Side-chain changes in a minibinder against a Sphingomonas PqqD family protein

The surface covered by the binder consisted mainly of strands and loops near the N-terminus of the target, a PqqD family protein from an unclassified Sphingomonas. The binder was a helical protein of 68 residues. All structures and binding changes described here were computed, and none was measured.

Target sequence: MTQTIAAETLLSASPDAIMSDVDGEIMLICVTSGRYYGLDAVGSEIWRRLQEPIRFADLAQALKSHFRGDGSIIEREASDFVSKLADRGLVTSA

Starting binder sequence: SKEEKKKQYEETFEKFKEHGVAKLFKEVLEYVEKLREKYPGLNLLESLQIYLKEIEKGKDPKEILKNQ

Each mutant was compared with the parent, the best design at that point. Target residues are labelled as such, and all others belong to the binder.

1. K2R changed a lysine in helix 1 that rested against target D16. Predicted binding was stronger, and the mutant became the parent. The arginine formed a salt bridge with target D16 and reached target P15, while K6 gained a hydrogen bond to that proline's backbone and a contact with target V31. The broad guanidinium group probably suited this acidic loop better than lysine's amine.

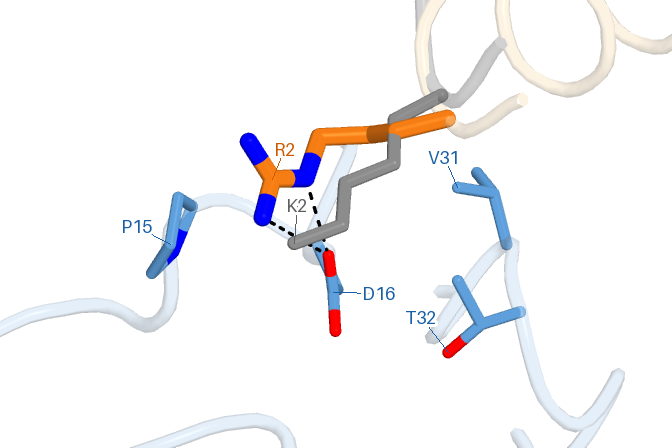
K2R near target P15 and D16, with the old side chain gray, the new one orange and target residues blue. Only one of the repeated predictions is pictured each time, with dashes for its possible hydrogen bonds; a bond that most other predictions lack is treated as absent in the text.

2. L44F enlarged a helix 3 leucine lying against target G34 and Y36. The change was predicted to be damaging and was dropped. Phenylalanine kept target Y36 but exchanged target G34 for target I29, suggesting that a rigid ring could not settle where leucine had.

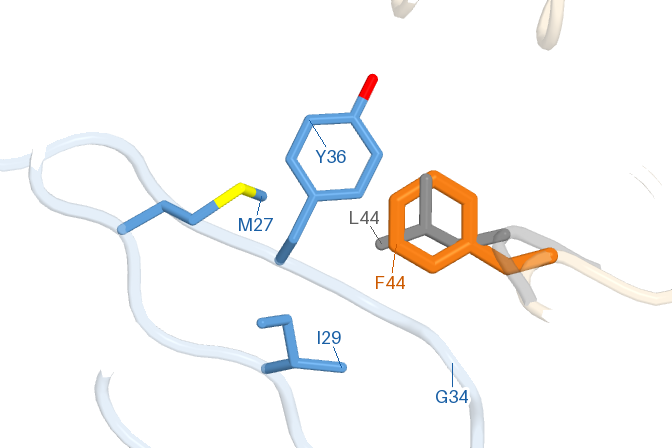
L44F with target I29, G34 and Y36.

3. R2D+Y9I replaced the arginine paired with target D16 and a helix 1 tyrosine covering target I18, I29 and V31. The predicted loss was large, and the parent was kept. No reliable binding arrangement emerged. Charge repulsion and reduced cover of the hydrophobic patch were both plausible causes, but their effects could not be separated.

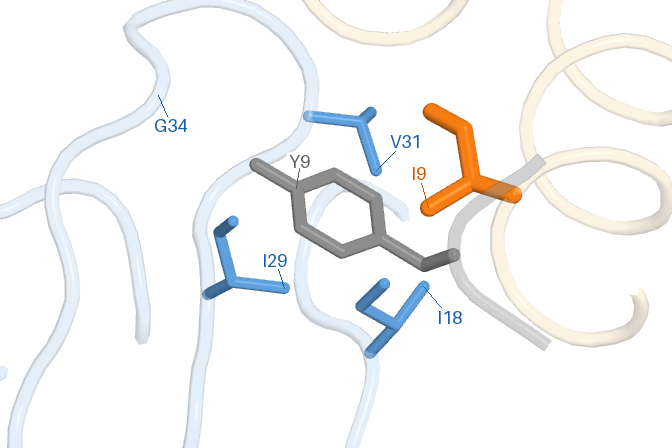
Y9I with target I18, I29 and V31.

4. R2K+K5L+L35E altered the partner of target D16, a helix 1 lysine touching target V31, and a helix 2 leucine without lasting target contact. The combination was predicted to be neutral and was not adopted. K2 held the salt bridge, L5 still touched target V31, and E35 made no persistent contact. K26 paired with target E25, and E33 lost its hydrogen bond to target Y36. Small gains and losses may have cancelled.

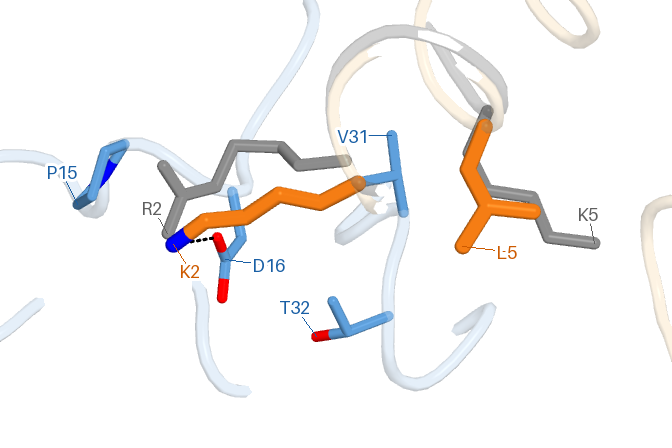
R2K and K5L with target D16, V31 and T32.

5. R2E reversed the charge of the residue contacting target P15 and D16. The modelled interaction became much weaker, so arginine stayed. The binder could no longer be placed with confidence. Glutamate probably replaced attraction to target D16 with repulsion, which would also fit the result with aspartate in mutant 3.

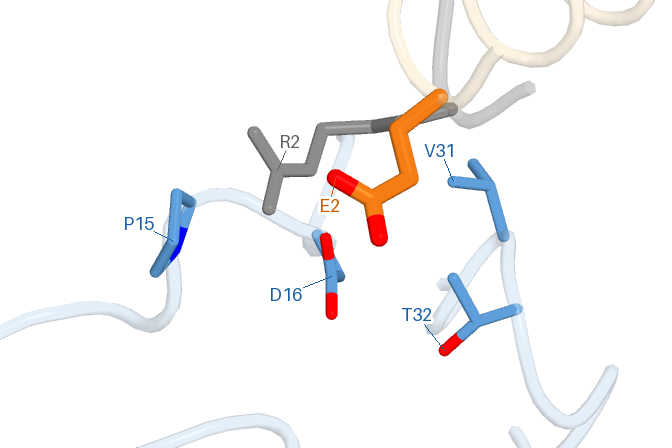
R2E near target P15 and D16.

6. K6E+K23Y+E33V changed three charged residues. K6 had bonded to the backbone of target P15 and touched target I18 and V31, K23 had grazed target D23, and E33 had hydrogen-bonded to target Y36. The set was predicted to be deleterious and was discarded. The binder took a different position, with E6 forming salt bridges to target R35 and R88, V33 brushing target I18 to S20, and Y23 lacking a stable contact. The new ion pairs apparently did not compensate for the original arrangement.

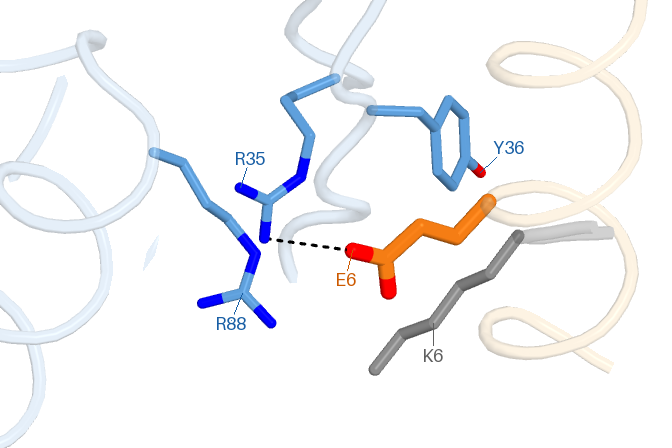
K6E with target R35, Y36 and R88, the old binder overlaid on the new pose.

7. F25L+L44I altered a helix 2 phenylalanine touching target V22, E25 and M27, and the leucine against target G34 and Y36. Predicted binding was weaker, leaving the parent unchanged. The model found no convincing placement. Both changes preserved hydrophobicity, so size or shape probably mattered at one or both positions.

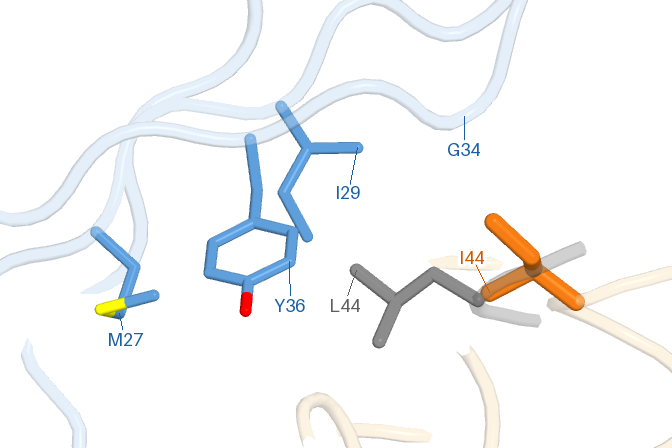
L44I with target G34 and Y36.

8. L29A+L35E+E37D changed three helix 2 residues, of which only L29, against target M27, had a consistent target contact. A large predicted gain made this mutant the parent. A29 lay against target Y36, while E35 and D37 had no regular partners. F25 moved from target V22 to target I29, and K26 formed a salt bridge with target E25. Those shifts had also appeared in neutral mutant 4, which shared L35E, so they did not explain the gain alone. The smaller residue 29 may have let the helix seat better, although its contribution was not isolated.

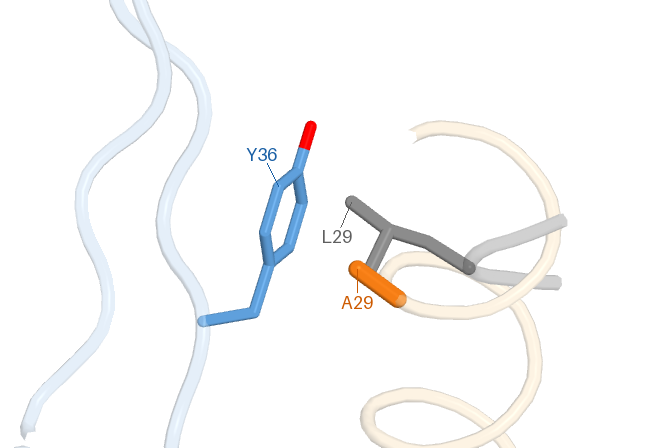
L29A beside target Y36, the old binder overlaid on the new pose.

9. A29G removed the methyl group resting on target Y36. This was predicted to be damaging, and alanine was retained. Glycine scarcely reached the tyrosine, and R2, K5 and K6 each lost a contact with the target loops. Poorer packing and glycine's low helix propensity were likely contributors.

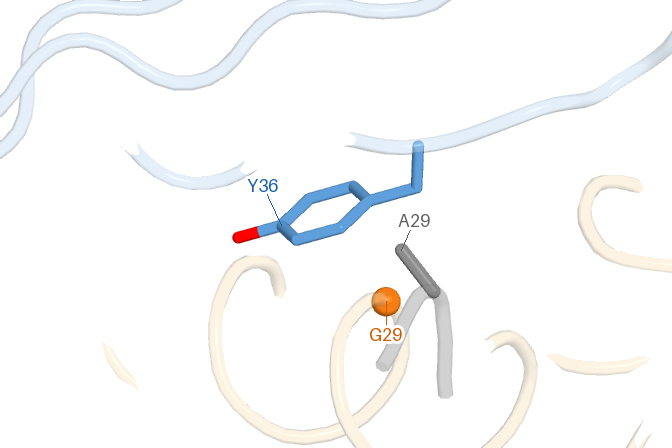
A29G beside target Y36.

10. R36E replaced a helix 2 arginine that lay against target R35 despite their like charges. The result was a predicted loss, and the change was rejected. Glutamate made only marginal contact with target R35 and formed no salt bridge. Packing by the longer arginine may have outweighed the repulsion.

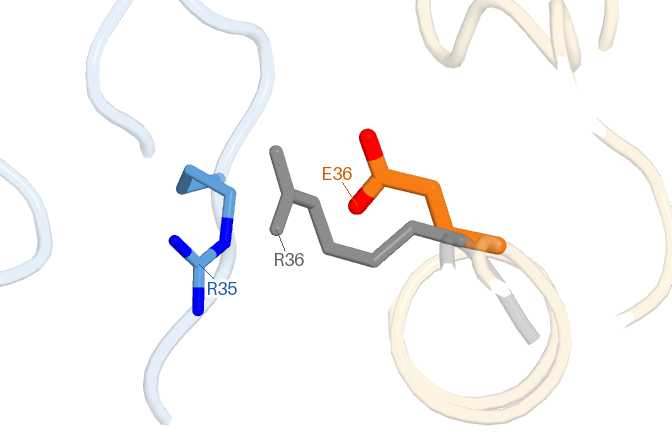
R36E beside target R35.

11. K6A+Y9V+A29R shortened the lysine touching target P15, D16, I18 and V31 and the tyrosine over the hydrophobic patch, and enlarged the alanine on target Y36. Predicted binding was far weaker, and the parent stood. No dependable complex was obtained. Lost packing along helix 1, crowding at position 29, or both could have been responsible.

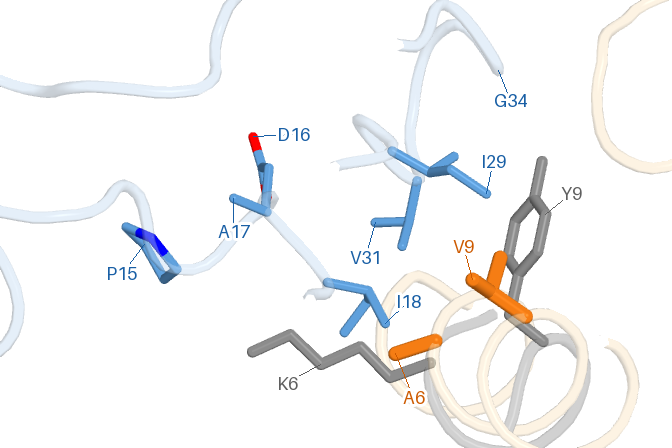
K6A and Y9V with target P15, I18, I29 and V31.

12. K26Y+L44Q replaced the lysine that paired with target E25 and touched target V22 and M27, along with the leucine now against target I29 and G34. The pair was predicted to be strongly deleterious and was not kept. The binder's position became uncertain. Tyrosine could not supply the salt bridge, and glutamine put a polar group at a nonpolar contact, so either may have contributed.

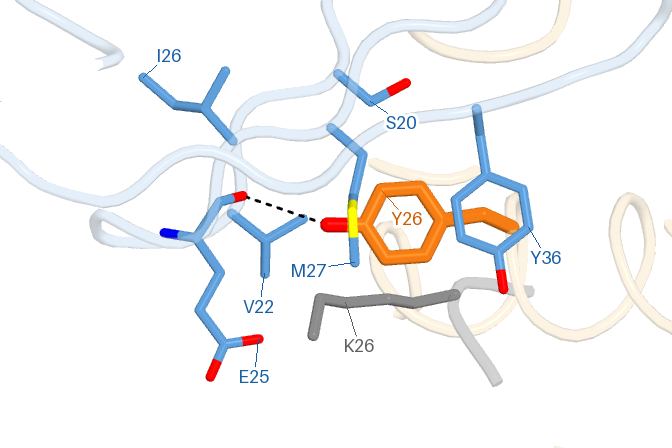
K26Y with target V22, E25 and M27.

13. A29M lengthened the side chain facing target Y36. The modelled interaction weakened sharply, and A29 remained. Methionine touched target M27, I29 and Y36, but F13 and F25 lost target M27, and E30 lost its hydrogen bond to target Y36. Its bulk probably disturbed the contacts of its neighbours.

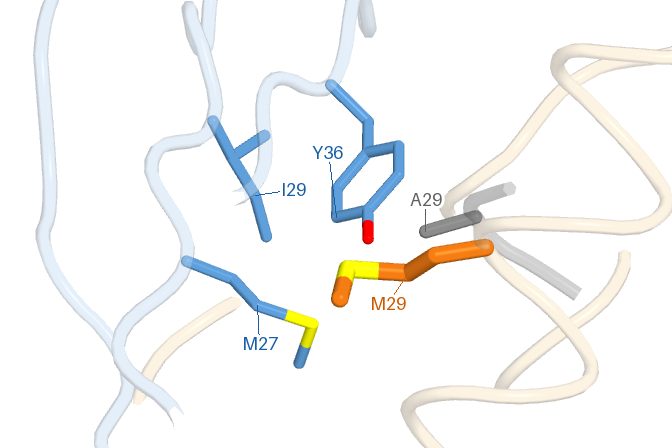
A29M with target M27, I29 and Y36.

14. A29V placed a branched residue at the same contact with target Y36. This was predicted to be highly damaging and was set aside. Valine reached target M27 and Y36, but F13 lost target M27, E30 lost its hydrogen bond, and E33 no longer lay against target R35. Together with the glycine and methionine results, this suggested room for about one methyl group.

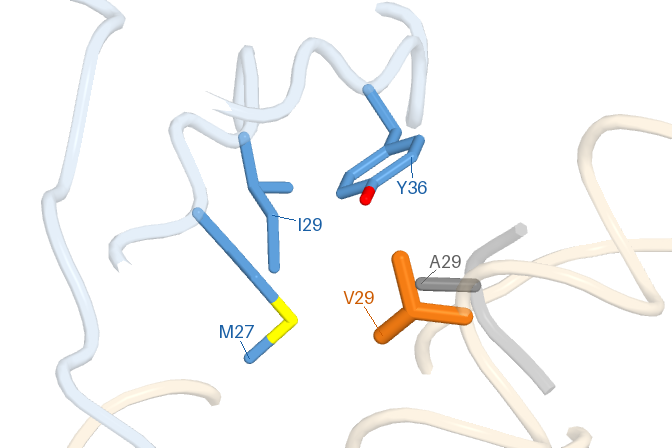
A29V with target M27 and Y36.

15. K5L+K6I replaced two helix 1 lysines. K5 had touched target V31, and K6 had contacted target D16, I18 and V31 and the backbone of target P15. The pair was predicted to be beneficial and was carried forward. L5 covered target V31 and T32, while I6 kept target I18 and V31 without the hydrogen bond. Nonpolar side chains probably matched this patch better, although neither change was tested alone.

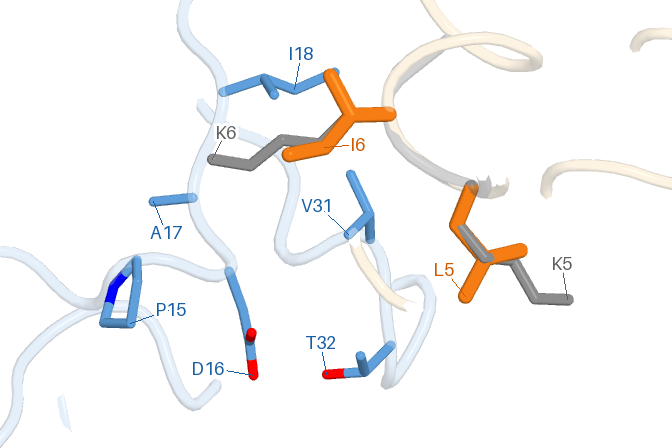
K5L and K6I with target I18, V31 and T32.

16. A22G+F25M+E30D changed, in helix 2, an alanine grazing target V22, the phenylalanine on target M27 and I29, and the glutamate hydrogen-bonded to target Y36. Predicted binding weakened, and the parent was retained. G22 still only brushed target V22, M25 lost target I29, and D30 touched target Y36 without bonding to it. F13 shifted from target V22 and M27 to target I18 and I29. Reduced packing, shorter reach and a more flexible helix were all possible causes.

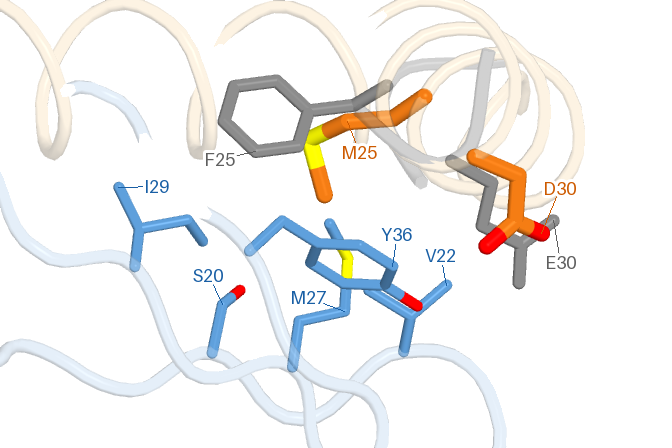
F25M and E30D with target M27, I29 and Y36.

The best design was mutant 15, carrying K2R+K5L+K6I+L29A+L35E+E37D. Its interface was modelled with confidence, and its predicted binding was much stronger than that of the starting binder.

Final binder sequence: SREELIKQYEETFEKFKEHGVAKLFKEVAEYVEKERDKYPGLNLLESLQIYLKEIEKGKDPKEILKNQ

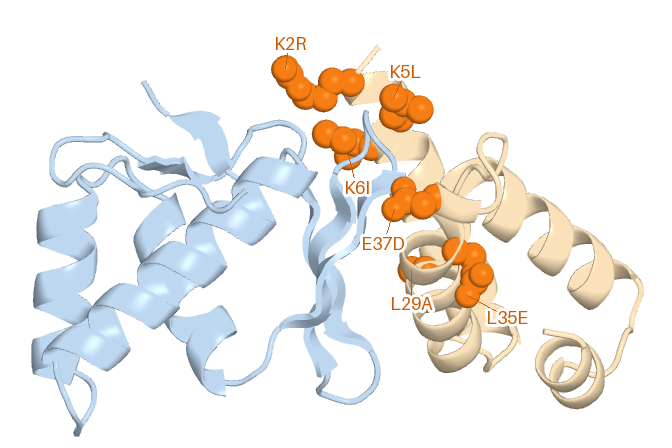
The final complex, with the target pale blue, the binder pale orange and side chains that differ from the start as orange spheres.

The predictions favored a hydrophobic core bordered by charged contacts. L5, I6 and Y9 covered the patch around target I18, I29 and V31, F13 and F25 met at target M27, and L44 lay against target I29 and G34. Position 2 favored a positive residue, preferably arginine, opposite target D16. Position 29 favored alanine against target Y36. Around this core, K26 paired with target E25, E30 hydrogen-bonded to target Y36, E33 bridged to target R35 and R88, and R36 packed against target R35.

Single changes argued against glutamate at 2 or 36, glycine, valine or methionine at 29, and phenylalanine at 44. Replacements of Y9, F25, K26, E30 and E33 were unfavorable only in combinations, so the case for keeping each was less direct.